# Design review of an antibody Fv against a GIY-YIG nuclease family protein

A glutamate in a helix near the C-terminus stood out in this site, ringed in the starting model by aromatic side chains from both antibody chains. It belonged to the target, a GIY-YIG nuclease family protein from Bacteroidota.

Target sequence: MNRTHKYFTYIITTRNIKLLYVGVTSNLKQRLIEHVTGKRGGYTQRYQCHYLLYFEEFKYIDKAIKREKELKGWSKKKKFALIQTKNPQLKFLNDEILSQ

Starting Fv: VH: QVQLVQSGGEVKKPGASVKVSCKASGYIDDNNHYSWVRQAPGQGLEWMGWINENIDLFNYEQKFQGRVTMTTDTSTGTAYMELRSLTSDDTAVYYCARRENDVRTFITRYGMDVWGQGTTVTVSS VL: DIQLTQSPDSLAVSLGERATINCKSSQSLLNTLVNRYYLAWYQQKPGQPPKLLIYWASTRASGVPDRFSGSGSGTDFTLTISSLQAEDVAVYYCQQTVSLNSTFGGGTKVDIK

All structures and effects on binding described here were predicted by a model, and none was measured at the bench. Binder residues carry VH or VL and are numbered sequentially along each chain; residues without a chain label are the target's.

That glutamate, E96, sat beside D95, just after a loop running from N87 to L93 that both chains touched. VH also reached R15, N16 and I17, while VL covered Y54 and F55.

Step 1. With VH N101D, the Fv underperformed the starting design in silico, and the replacement was dropped. The CDR-H3 asparagine had rested against F92, whereas aspartate only grazed F92 and R15. The neighbouring VH E100 also lost its salt bridge to R15. A charged group was probably a poor partner for the phenyl ring, even with an arginine nearby.

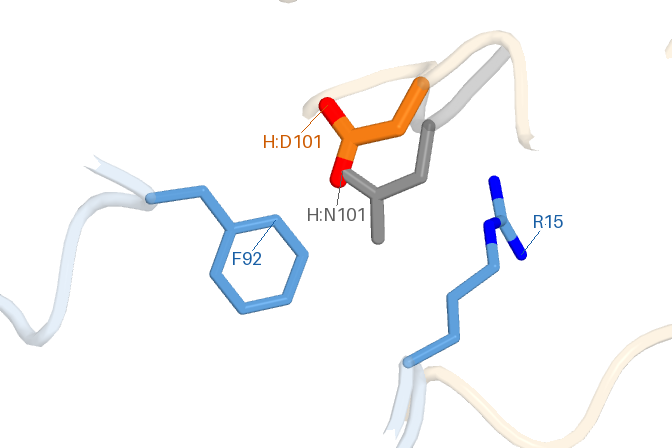
VH N101D beside target R15 and F92, with the old side chain in gray, the new one in orange and target residues in blue. Dashes in these pictures mark polar contacts in a single prediction; the text goes by what most predictions agree on, which may be fewer bonds.

Step 2. VH V103G + VL L33R made binding far less likely, by the model, and was discarded. VH V103 had touched Y51, and VL L33 had nestled among Y54, F55, K86 and L93. The variant could not be placed reliably, so its contacts are unknown. Removing the valine side chain or bringing charge into a largely hydrophobic patch could each have been responsible.

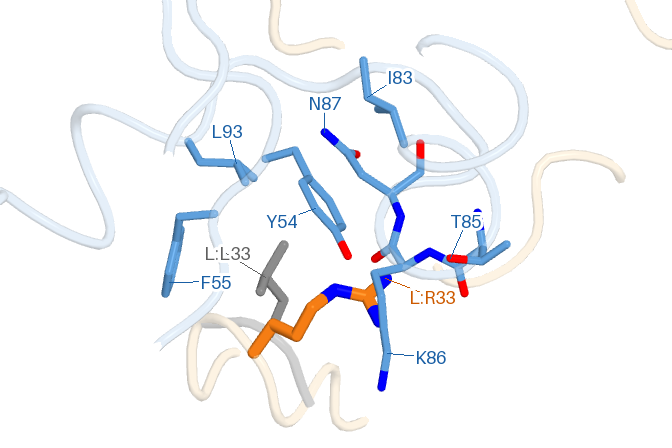
VL L33R, laid onto the earlier design's pose, near target Y54, F55, K86 and L93.

Step 3. VH N101L + VH F106H outperformed the start in silico and became the best design so far. Leucine lay against both R15 and F92, while histidine gave up the phenylalanine's contact with V36 and found no consistent partner. A nonpolar side chain plausibly suited F92 and the aliphatic stem of R15, although neither replacement was tested alone. The VH E100 salt bridge vanished here too, so its loss alone is unlikely to explain step 1.

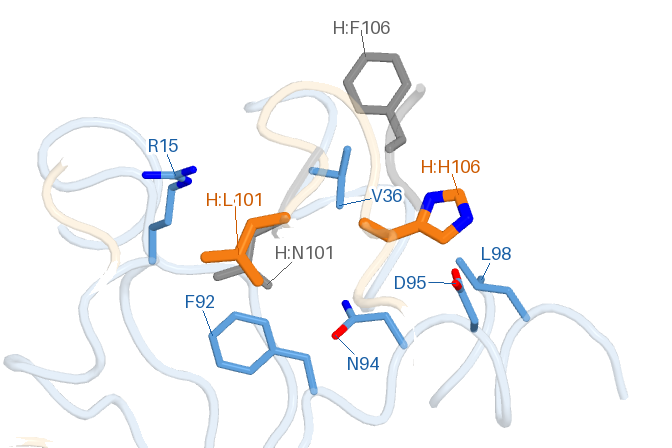
VH N101L + VH F106H, with target residues including R15, V36 and F92.

Step 4. VH I107S + VL S99T performed about as well in silico as the best design so far and was not kept. Serine hydrogen-bonded to the backbone of D95, a residue the isoleucine had only brushed, and threonine preserved the backbone bond to Q89. Gains may have been offset elsewhere, as VH D29 lost its salt bridge to R15.

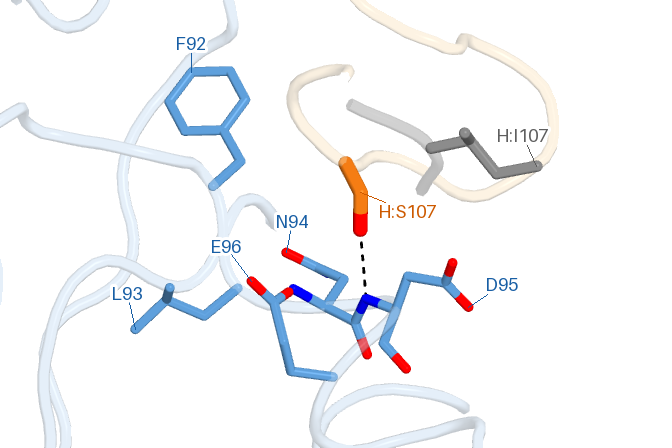
VH I107S alongside the target stretch from F92 to E96.

Step 5. VH D30T + VH L57I left predicted binding essentially unchanged and was set aside. Threonine offered R15 a hydrogen bond in place of the aspartate's salt bridge and N16 contact. Isoleucine drew back from Q84 and L90, which the leucine had been touching. Neither original side chain appeared essential.

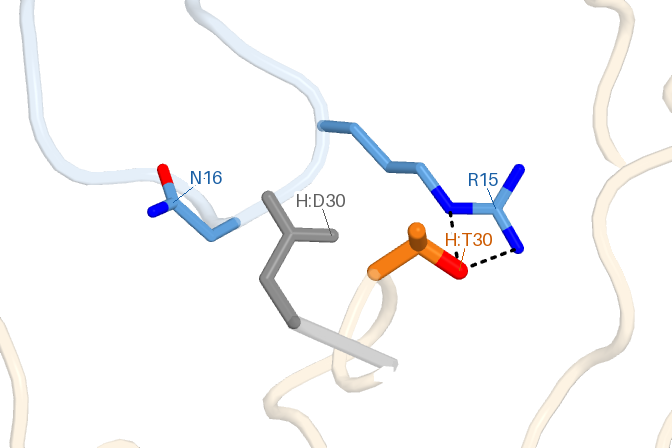
VH D30T next to target R15 and N16.

Step 6. The VL T97S variant was about equally likely to bind, by the model, so threonine stayed. Serine kept the hydrogen bond to K91 but lost contact with Q89, which gained a hydrogen bond from VL S102. The methyl group at this CDR-L3 position seemed to matter little.

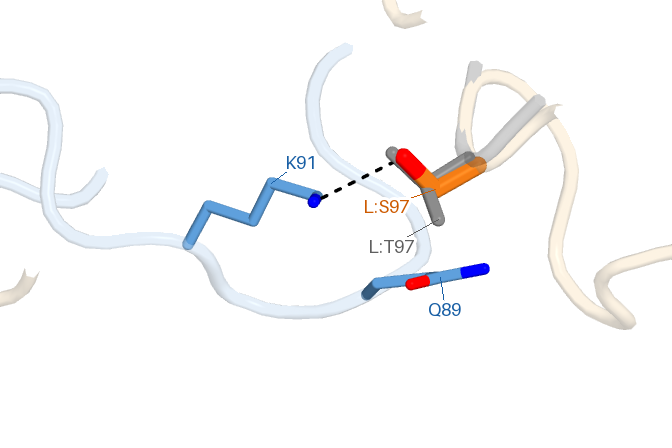
VL T97S with target Q89 and K91.

Step 7. VL L33Y + VL L100D was expected to be a far weaker binder and was rejected. Tyrosine retained the leucine's neighbours and added a hydrogen bond to the F55 backbone. Aspartate traded a contact with P88 for a backbone bond to Q89, and VL N31 lost its bond to the K86 backbone. These modest shifts do not explain so large a drop or show which replacement caused it.

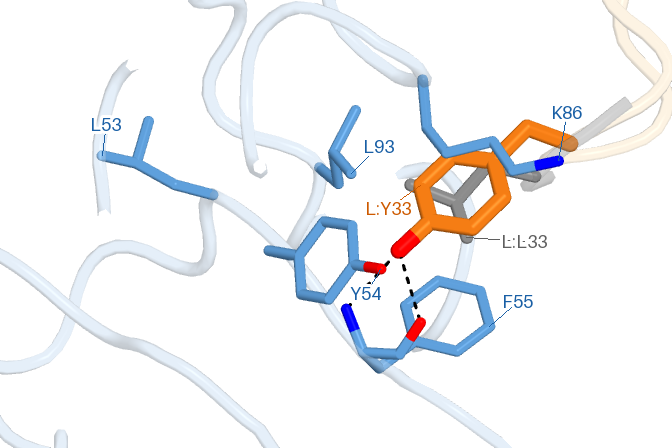
VL L33Y among target Y54, F55, K86 and L93.

Step 8. VH I55L underperformed in silico, and isoleucine was retained. Both isomers contacted I17 and F80, but with leucine the adjacent VH N54 lost its hydrogen bond to the N16 backbone. The beta-branched shape of isoleucine may have helped position this part of CDR-H2.

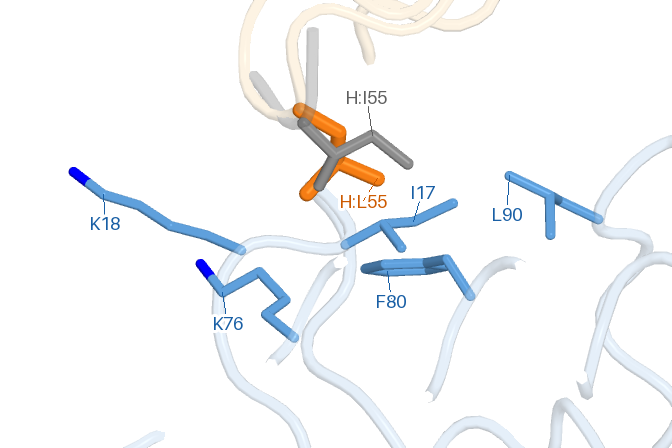
VH I55L near target I17, K18 and F80.

Step 9. VL L100K made no appreciable difference to predicted binding and was not adopted. Like the earlier aspartate, lysine left P88 and formed a backbone bond to Q89. Losing the P88 contact was therefore probably not enough to account for step 7.

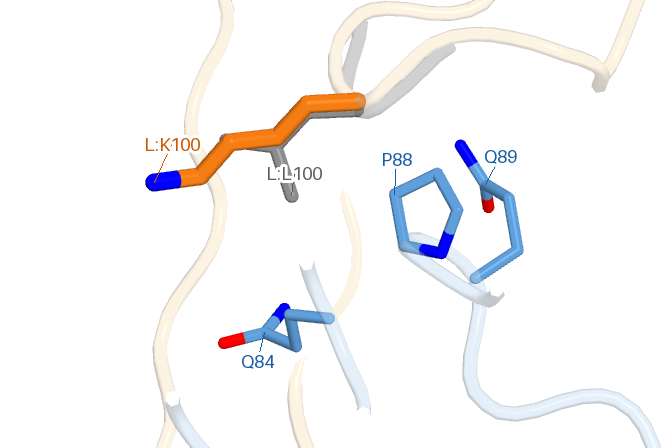
VL L100K beside target Q84, P88 and Q89.

Step 10. With VH N52R, the Fv was less likely to bind, by the model, and the replacement was dropped. Asparagine had only skimmed N16 and I17, whereas arginine reached over to hydrogen-bond with the backbones of Q89 and L90. Meanwhile VH W50 lost L90, VH N54 lost N16 and VH I55 lost F80. The long side chain apparently made its bonds at its neighbours' expense.

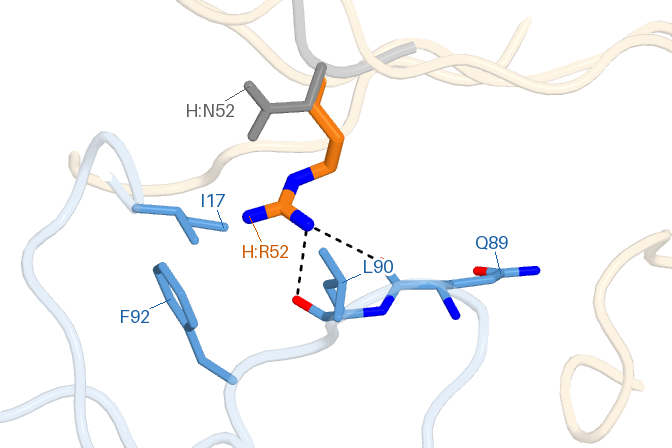
VH N52R, with the old binder laid onto the new pose, near target I17, Q89, L90 and F92.

Step 11. VH I107L + VL V34K underperformed by a wide margin in silico and was discarded. The valine had sat against F55, L93 and E96, while the isoleucine had scarcely met D95. No dependable structure of the new complex emerged. Lysine beside hydrophobic F55 and L93 is the likelier cause, but it was never tried alone.

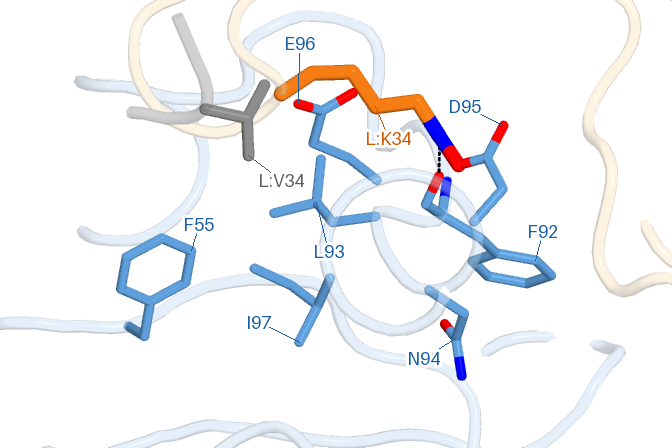
VL V34K with target residues including F55, L93 and E96.

Step 12. VH L57F + VH T108F was expected to bind about as well as the best design so far and was not carried forward. VH F108 reached Y51, F92 and N94 and made a backbone bond to D95, where threonine had hardly touched the target. VH F57 kept Q84 but not L90. Elsewhere VH I55 lost I17 and VL V34 lost F55, perhaps cancelling the added packing.

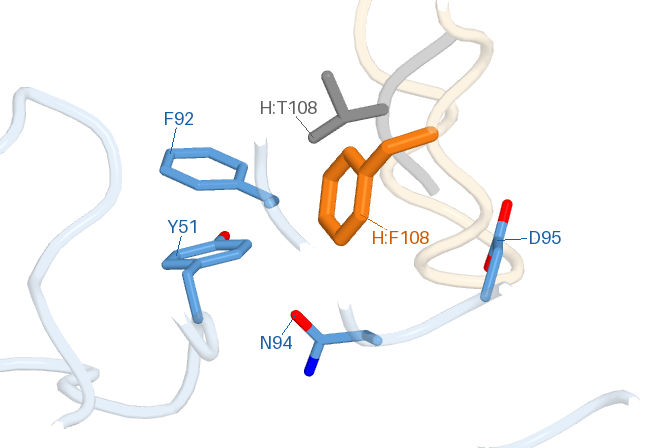
VH T108F among target Y51, F92, N94 and D95.

Step 13. VL W56R was expected to be a stronger binder and joined the replacements from step 3 in the best design so far. The CDR-L2 tryptophan had leaned against D95 and E96; arginine formed salt bridges with both and still lay along E96. Matching this acidic pair with a positive charge likely accounted for the gain.

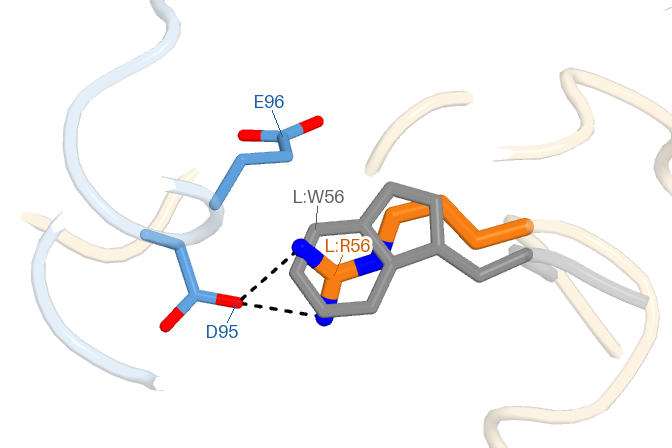
VL W56R facing target D95 and E96.

Step 14. VL L33D made binding less likely, by the model, so leucine stayed. Aspartate formed a salt bridge with K86 and still touched F55, but it let go of Y54 and L93. As in step 7, VL N31 lost its bond to the K86 backbone. The ion pair apparently could not make up for the leucine's fit.

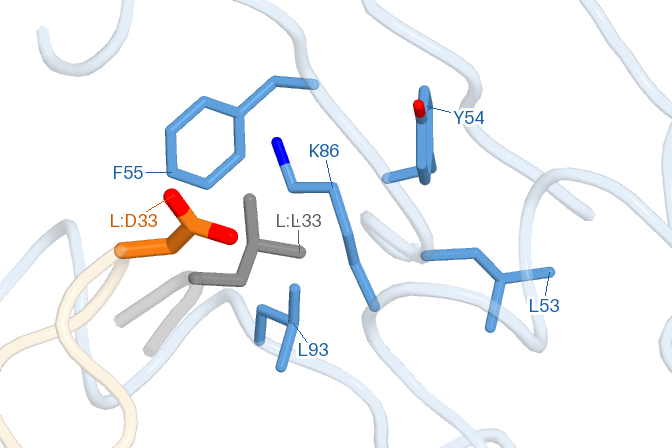
VL L33D near target Y54, F55, K86 and L93.

Step 15. VH Y110N outperformed the best design so far in silico and was kept. Tyrosine had lain across K91, F92 and E96, hydrogen-bonding to E96 and the F92 backbone. Asparagine gave up F92, held on to the K91 contact and the E96 bond, and added a backbone bond to K91. A smaller polar residue may have let CDR-H3 settle more comfortably against the target loop.

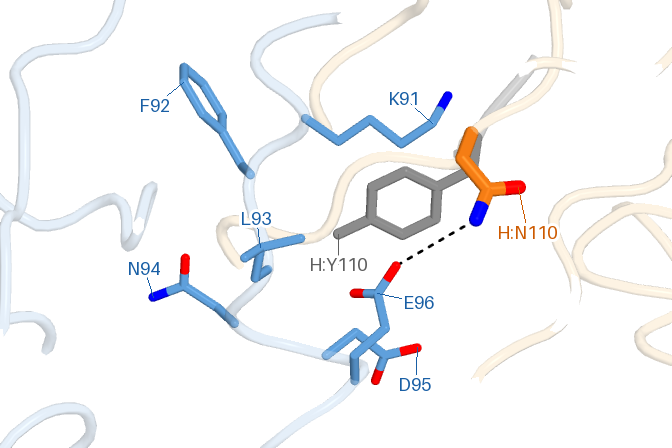
VH Y110N alongside target residues including K91, F92 and E96.

Step 16. VL L100Y came out roughly level in silico and was left out. Tyrosine kept the P88 contact and added a backbone bond to Q89, while VH R99 lost its own bond to that backbone. Together with step 9, this suggested a fairly tolerant position.

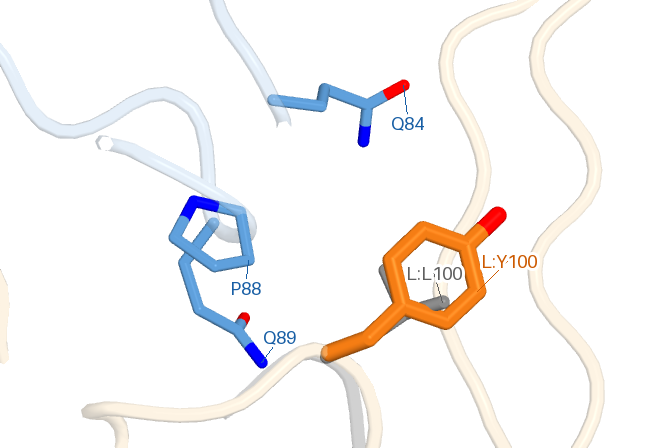
VL L100Y next to target Q84, P88 and Q89.

The best design overall carried VH N101L + VH F106H + VH Y110N + VL W56R. It far outperformed the start in silico, and its interface was predicted with confidence.

Final Fv: VH: QVQLVQSGGEVKKPGASVKVSCKASGYIDDNNHYSWVRQAPGQGLEWMGWINENIDLFNYEQKFQGRVTMTTDTSTGTAYMELRSLTSDDTAVYYCARRELDVRTHITRNGMDVWGQGTTVTVSS VL: DIQLTQSPDSLAVSLGERATINCKSSQSLLNTLVNRYYLAWYQQKPGQPPKLLIYRASTRASGVPDRFSGSGSGTDFTLTISSLQAEDVAVYYCQQTVSLNSTFGGGTKVDIK

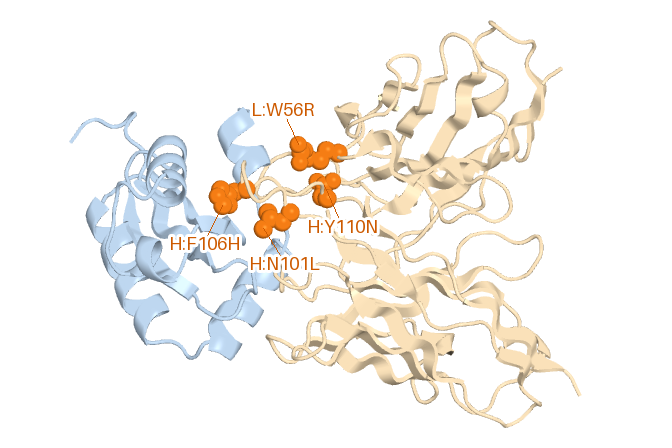
The whole final complex, with the target in pale blue, the binder in pale orange and side chains that differ from the start as orange spheres.

For this target, the predictions favored arginine at VL 56 opposite D95 and E96, and a compact polar asparagine at VH 110 bonding to K91 and E96. Each was supported by a single replacement. Leucine at VH 101 and histidine at VH 106 were favored as a pair; in the final model the leucine met R15, Y51 and F92, and the histidine had come to touch V36 and hydrogen-bond to Y51.

The favored designs also kept aliphatic residues on the hydrophobic patches: VL L33 against Y54, F55 and L93, VL V34 against L93, and VH I55 against I17 and F80. Beside them, VL N31 and VH N54 bonded to the backbones of K86 and N16, although neither was itself varied. VH 30, 57 and 108 and VL 97 and 99 tolerated the replacements tried, and VL 100 accepted lysine or tyrosine.

The predictions argued against aspartate at VH 101 or VL 33, arginine at VH 52 and leucine at VH 55. With less certainty, since the evidence came from paired replacements, they also disfavored arginine or tyrosine at VL 33 and lysine at VL 34. Overall, they favored positive charge opposite the acidic helix and disfavored new polar contacts made at the cost of existing hydrophobic packing.